The target was a LysM domain-containing protein from Microbacteriaceae, possibly just one domain of it.

Target sequence: MAEAPAPELTGNPEVPAEPIPEGPAVDLGAIPGAQAAPEYDGAGNPISYTVIEGDSFFDIAQRFDLPMQQLLRMNPKVAGLGEDIYLRQVINLDWTKTG

Starting nanobody, numbered sequentially along the chain: QVQLVESGGGLVQAGGSLRLSCAASGRTDSIYFMGWFRQAQGKEREFVATIRWSDGRTYYTNSVKGRFTISRDDATNTVYLQMNSLKPEDTAIYYCAAIVNRLSAGIRDVGSYDYWGQGTQVTVSS

Backbone model:
Amino acid sequence: MAEAPAPELTGNPEVPAEPIPEGPAVDLGAIPGAQAAPEYDGAGNPISYTVIEGDSFFDIAQRFDLPMQQLLRMNPKVAGLGEDIYLRQVINLDWTKTG
Amino acid sequence: QVQLVESGGGLVQAGGSLRLSCAASGRTDSIYFMGWFRQAQGKEREFVATIRWSDGRTYYTNSVKGRFTISRDDATNTVYLQMNSLKPEDTAIYYCAAIVNRLSAGIRDVGSYDYWGQGTQVTVSS
Repeated sequence: MAEAPAPELTGNPEVPAEPIPEGPAVDLGAIPGAQAAPEYDGAGNPISYTVIEGDSFFDIAQRFDLPMQQLLRMNPKVAGLGEDIYLRQVINLDWTKTG
Repeated sequence: QVQLVESGGGLVQAGGSLRLSCAASGRTDSIYFMGWFRQAQGKEREFVATIRWSDGRTYYTNSVKGRFTISRDDATNTVYLQMNSLKPEDTAIYYCAAIVNRLSAGIRDVGSYDYWGQGTQVTVSS
């Protein structure tokens, strides 16, 4: 085997740890990068968020109090760490579903 | 309707502790979140901490994390704010607030809270 990948890559193995328990989204309020109104269910829980210009997946996760890993699991169509979200894309916020 | 009554405010030296209480009465079966805001003289009312009534999950503004603890007693419909390591910048009127209508704005927004107490003064001297 020739060389390791470029030195800028993080090559450390993941630290083994128990998963952080998942939980429901909570709307902490609009922030830069997540300013649209979400959909709520009849109990007031946020269930989906439609992407608008200027949004990022990271800011959506922060607004709705969801770890990035949980939001990625809930949205398997989102690539990578959320770099490729699209205008009008619907992000699932219901932690009991995948969307 | 819900009525909120705060208690526990007062004068304390920096580094000291106070515990605020807020008892809810009336139609308390509809409480979704219950928590605390504060307003220093010349400033806008700002979010401090809140607790989701269904499961007790807590939320804090960054400046109080590690120093303030919100807790609740379901049986008495009471929320508490334990304030430790108090600083002069914590001086404010502290307001108890409750959400009973489901959210349209988020839990840190003043506009999401439907019912408010009269406030209790906390003064931290240096």

Every structure and every effect on binding described here was computed, not measured.

## Mutant 1: I99S/R108L

The CDR3 pair I99S/R108L weakened predicted binding, and the starting nanobody remained the working design. R108 had lain against target L28 and hydrogen-bonded to its backbone, while I99 had no consistent target contact. The mutant could not be placed reliably. Losing the R108 side chain may have mattered, but serine at 99 could also have unsettled the loop.

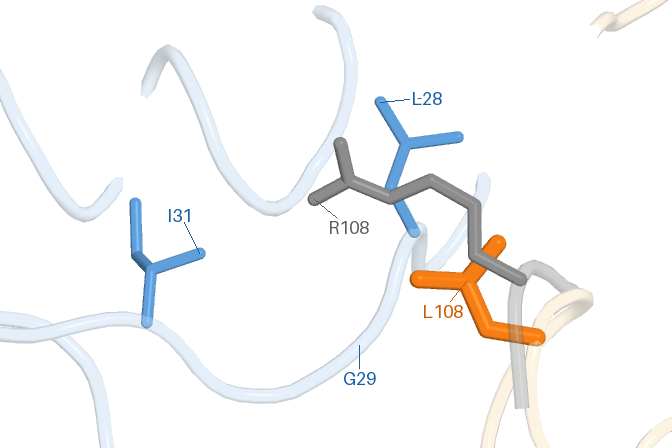
R108L beside target L28, G29 and I31, with the old side chain gray, the new one orange and target residues blue. In every panel, a dashed line is a polar contact in that particular model; only those that persist from model to model count as bonds in the text.

## Mutant 2: I107N

I107N gave a poorer predicted binder and was dropped. In CDR3, I107 had rested on target V26 and L28 while its backbone hydrogen-bonded to that of target D27. Asparagine left the pose uncertain, probably because a polar amide suits those two hydrocarbon side chains badly.

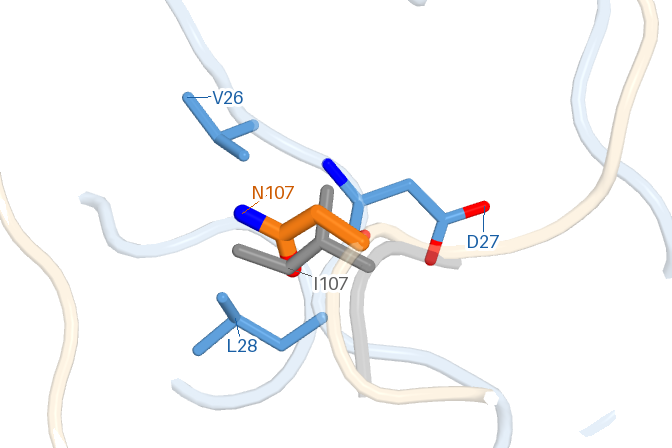
I107N laid onto the earlier pose, with target V26, D27 and L28.

## Mutant 3: I107G

Predicted binding was weaker with I107G, which was discarded too. No dependable pose emerged. Glycine can in principle keep the backbone bond to target D27, so the result suggested that position 107 also needed a side chain covering target V26 and L28.

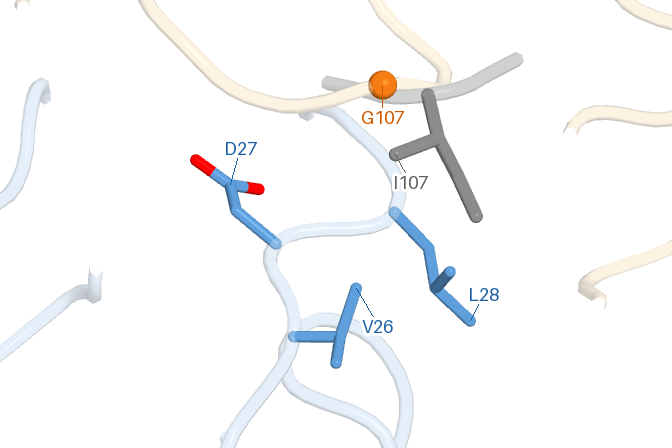
I107G with target V26, D27 and L28.

## Mutant 4: V100P/L103P/I107V

V100P/L103P/I107V, all in CDR3, strengthened predicted binding and became the working design. V107 kept the isoleucine's contacts. P103 touched target Y40, as leucine had, and added target G42, while position 100 still had no lasting contact.

Elsewhere, binder F33 met target V26, R102 formed a backbone hydrogen bond with target A43, and the S104 backbone bonded to target Y40, although R108 lost its packing against target L28. The prolines may have stiffened the loop in a useful shape, but no mutation could be credited alone.

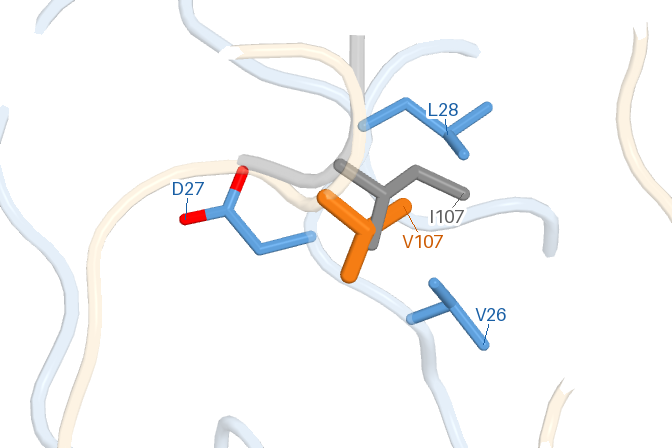
I107V with target V26, D27 and L28.

## Mutant 5: R102S/V107R

R102S/V107R was a far poorer predicted binder and was not kept. With no credible pose, neither the R102 backbone bond to target A43 nor the V107 contacts could be followed. A charged arginine over target V26 and L28 was a likely liability, though serine's share was unknown.

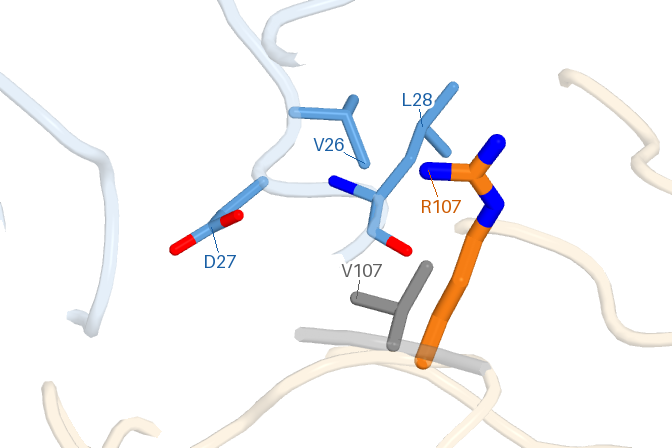
V107R laid onto the earlier pose, with target V26, D27 and L28.

## Mutant 6: Y32L/R102I

Predicted binding fell sharply with Y32L/R102I, so the working design stood. Y32, in CDR1, had leaned on target G44 and hydrogen-bonded to target N45, next to where R102 bonded to target A43. Leucine has no hydroxyl, and branched isoleucine may have constrained the backbone at 102. Either could explain why the pose became unreliable.

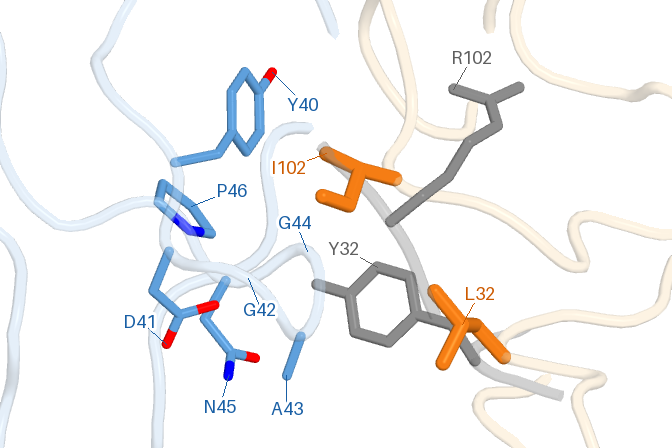
R102I and Y32L by the target stretch from Y40 to P46.

## Mutant 7: N101I/P103L/D109E

The CDR3 triple N101I/P103L/D109E made predicted binding weaker and was set aside. I101 touched target A43 as asparagine had. The longer E109 reached target G29, which aspartate had only grazed, and bonded to the backbone of target A30. However, L103 held only target Y40, giving up G42, and the R102 backbone bond to target A43 disappeared. Loop shape may have counted for more than the added contacts.

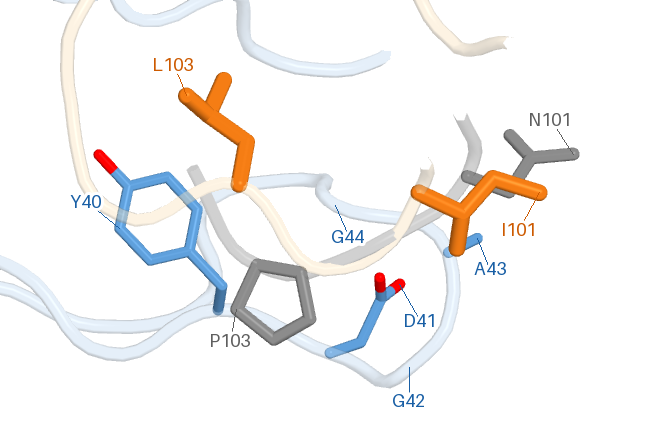
P103L and N101I with target Y40, G42 and A43.

## Mutant 8: R102G

R102G produced a better predicted binder and was adopted as the working design. Arginine had bonded through its backbone to target A43, whereas glycine bonded to the backbones of both G42 and A43. Binder Y32 gained contact with target A43 and N45 and a bond to the target G44 backbone, while P103 slipped off target G42. Glycine's small size and flexibility probably let CDR3 fit this target loop more closely.

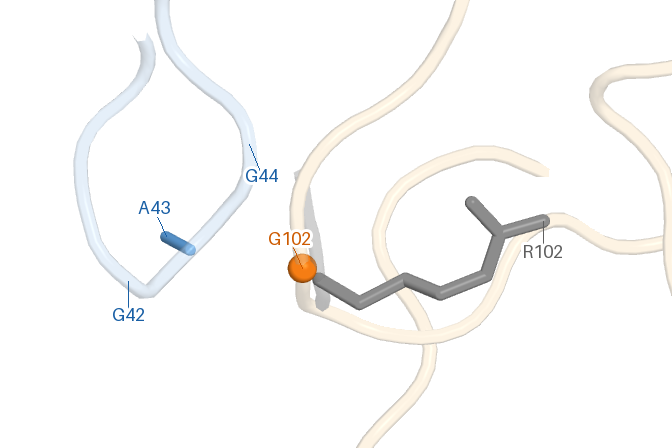
R102G with target G42, A43 and G44.

## Mutant 9: G102N

With G102N, predicted binding weakened, and glycine was retained. Asparagine merely brushed target D41 and G42, without glycine's backbone bonds. Binder Y32 also lost its hold on target A43 and N45. A side chain at 102 apparently disturbed the fit of CDR1 as well as CDR3.

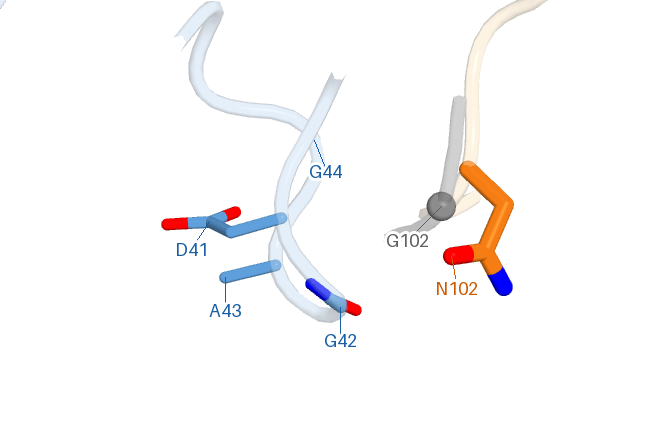
G102N with target D41, G42, A43 and G44.

## Mutant 10: F33L/S104I/A105M

F33L/S104I/A105M was rejected as a much poorer predicted binder. F33 in CDR1 had covered target V26. In CDR3, the S104 backbone had bonded to target Y40, and A105 had lightly touched target D27 and Y40. Two bulkier residues may have crowded the loop, but without a trustworthy pose this could not be separated from the loss of the aromatic ring.

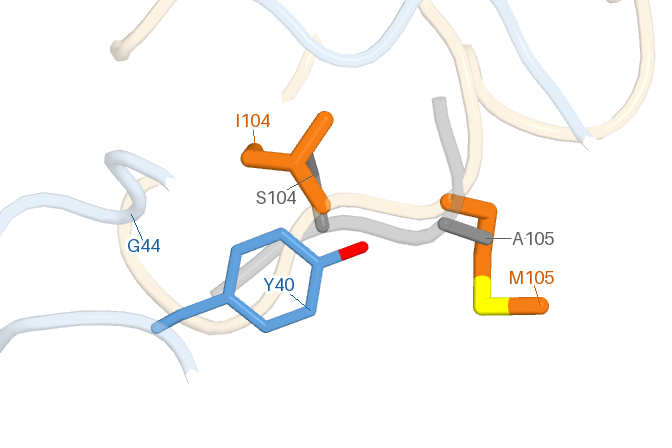
S104I and A105M with target Y40 and G44.

## Mutant 11: F33S/G106I

Predicted binding declined with F33S/G106I, and neither mutation was kept. Serine gave up the F33 contact with target V26. I106 pressed on target D27, where glycine had only skimmed that residue and its surroundings. Target G44 gained contacts with binder G102 and A105 but lost its bond to binder Y32. Uncovering hydrophobic V26 and setting isoleucine against an acid were both plausible costs.

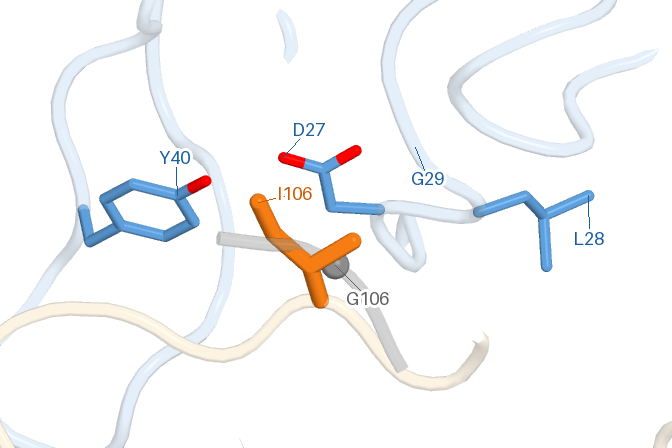
G106I with target D27, L28, G29 and Y40.

## Mutant 12: G102L/V107N

G102L/V107N made predicted binding far weaker, leaving the working design unchanged. The complex could not be modelled with confidence. Leucine added bulk where glycine had met the backbone of target G42 and A43, and asparagine put a polar group by target V26. Both echoed earlier single-mutation losses.

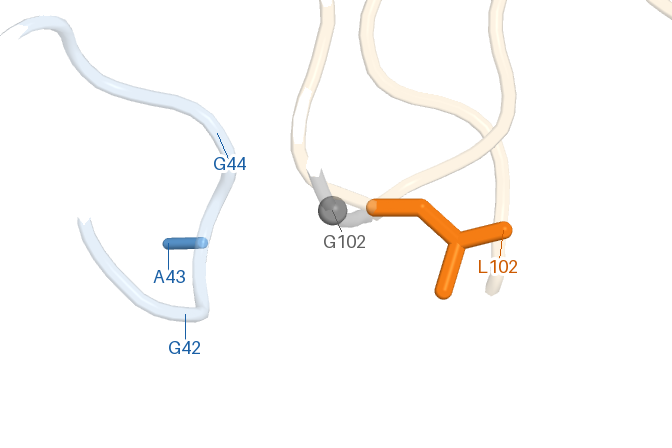
G102L with target G42, A43 and G44.

## Mutant 13: S104T/R108W

A large drop in predicted binding followed S104T/R108W, and the pair was abandoned. The S104 backbone had bonded to target Y40, and R108 had lain on target L28 in the working design. No convincing pose remained. Threonine's branch might have strained the loop, or tryptophan might have been too broad for its site.

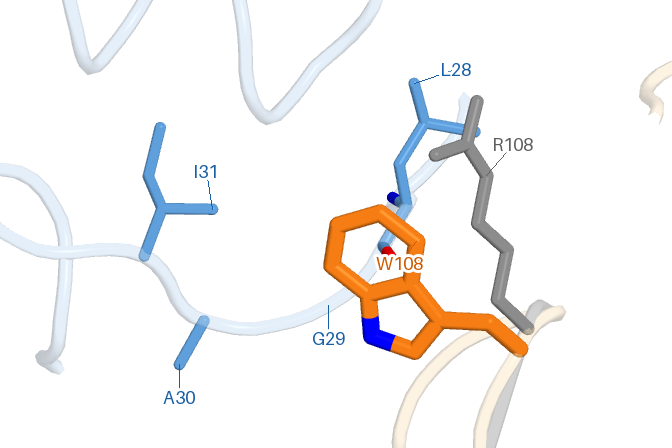
R108W laid onto the earlier pose, with target L28, G29, A30 and I31.

## Mutant 14: G102A/S104M

G102A/S104M was a poorer predicted binder and went no further. A102 only grazed target G42 through G44, without glycine's backbone bonds. M104 rested on target Y40 and G44 but lacked serine's backbone bond to Y40. Binder Y32 also let go of target N45, and N101 of target A43. Even a methyl at 102 may have been too much, although methionine could have contributed.

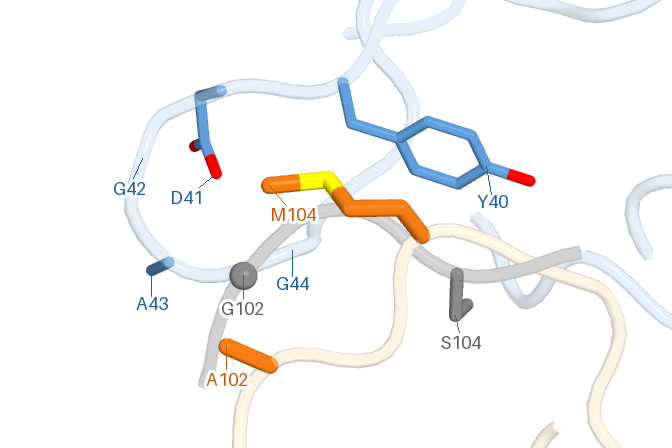
S104M and G102A by the target stretch from Y40 to G44.

## Mutant 15: S104N/R108Y

Predicted binding grew stronger with S104N/R108Y, which became the working design. N104 preserved the backbone bond to target Y40 and added a hydrogen bond to the target G44 backbone, a partner its longer polar side chain could reach. Y108 lay on target L28, as arginine had, and also paired with it backbone to backbone. Both mutations added a bond, so the gain could not be assigned to one.

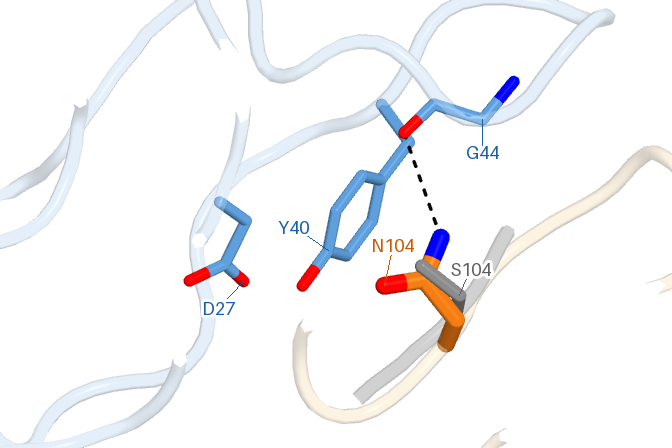
S104N with target D27, Y40 and G44.

## Mutant 16: Y59L/G102Q

Y59L/G102Q weakened predicted binding greatly and was not carried forward. Y59, in CDR2, had spanned target V26, L28 and D65 and hydrogen-bonded to D65. Leucine, shorter and lacking a hydroxyl, kept only L28. Q102 made no consistent contact, N104 lost its bonds to target Y40 and G44, and Y32 lost its bond to target N45. A new contact between P103 and target G44 evidently did not offset the damage in both regions.

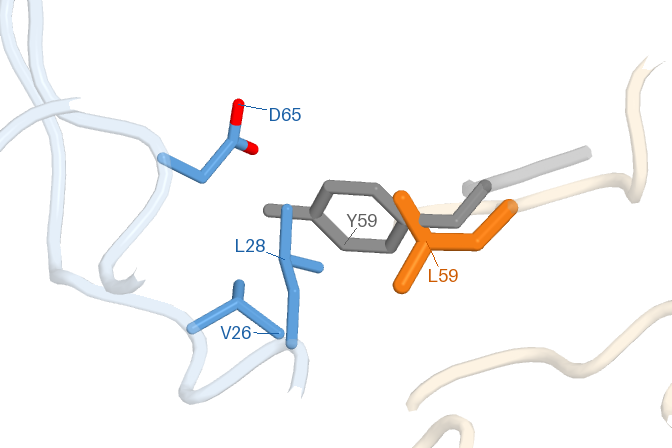
Y59L with target V26, L28 and D65.

## Mutant 17: Y32K/D55E/G106S

The triple Y32K/D55E/G106S gave a far poorer predicted binder and was discarded. Its pose was unresolved. Y32 had covered target A43, G44 and N45 and bonded to the last two, whereas D55 in CDR2 and G106 in CDR3 had made only glancing contacts. Swapping the ring for flexible lysine was the likeliest cause, though it was not isolated.

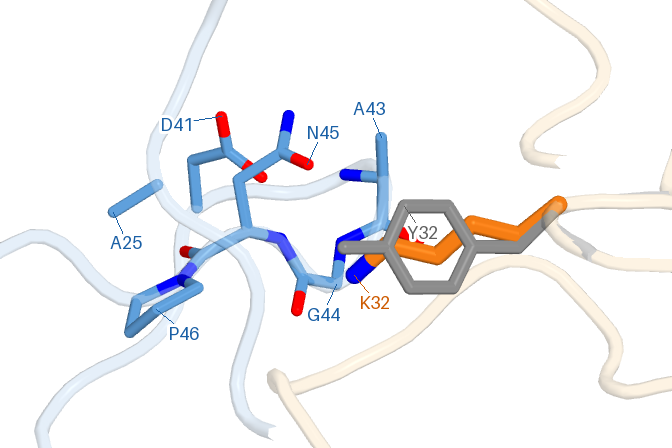
Y32K laid onto the earlier pose, with target A43, G44, N45 and P46.

## Mutant 18: R52S/D55G

R52S/D55G, both in CDR2, improved predicted binding and was kept. R52 had touched target P24 and bonded to its backbone and to target N45, while D55 had brushed target E22 and G23. Neither new residue held a lasting contact, but binder R57 took up a bond to the target P24 backbone. Removing an acid near target E22, or making room for R57, may have helped. The contacts alone did not explain the gain.

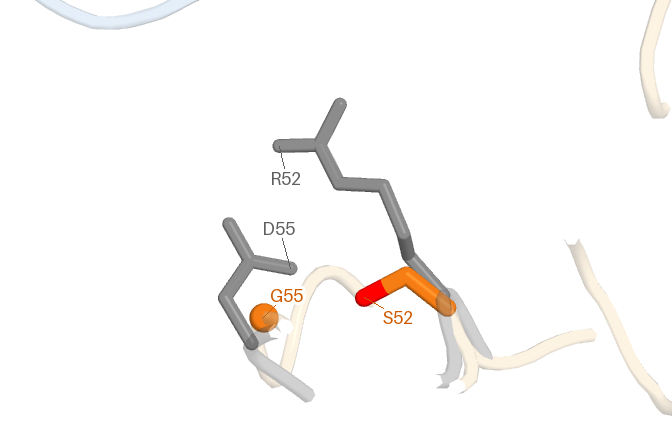
R52S and D55G, with the old binder laid onto the new pose and no target residue close enough to be drawn.

## The final design

Mutant 18 was the best overall, a far better predicted binder than the start, with a confidently modelled interface. It carried R52S/D55G/V100P/R102G/L103P/S104N/I107V/R108Y.

Final sequence: QVQLVESGGGLVQAGGSLRLSCAASGRTDSIYFMGWFRQAQGKEREFVATISWSGGRTYYTNSVKGRFTISRDDATNTVYLQMNSLKPEDTAIYYCAAIPNGPNAGVYDVGSYDYWGQGTQVTVSS

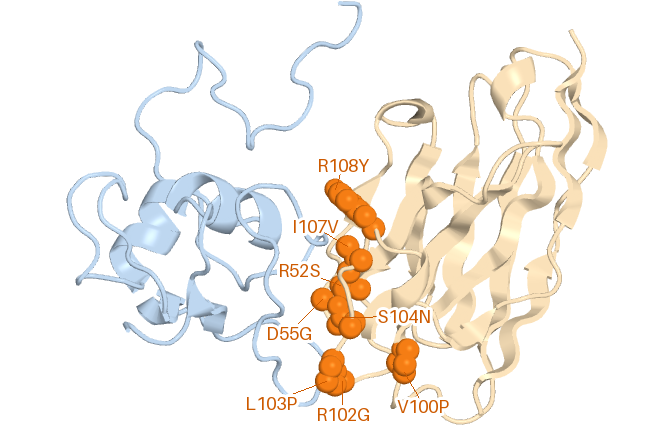
The final complex, with the target pale blue, the binder pale orange and side chains that differ from the start as orange spheres.

## What the predictions favored

Around target V26 and L28, the predictions favored hydrophobic cover from binder F33, Y59, Y108 and valine or isoleucine at 107, with backbone bonds from 107 and 108 to target D27 and L28. Target D65 held a hydrogen bond with Y59 and a salt bridge with R57, which was never mutated.

Along the target loop from Y40 to N45, they favored a close backbone fit: glycine at binder position 102, proline at 103, polar, unbranched asparagine at 104, and tyrosine at 32 for both packing and hydrogen bonding. Small residues were accommodated at 52 and 55.

The clearest things to avoid were a side chain at 102 and asparagine or glycine at 107, each supported by single mutations. Arginine at 107, branched or hydrophobic residues at 104, tryptophan at 108, and loss of the rings at 32, 33 or 59 also accompanied weaker predicted binding, but only in combination with other mutations.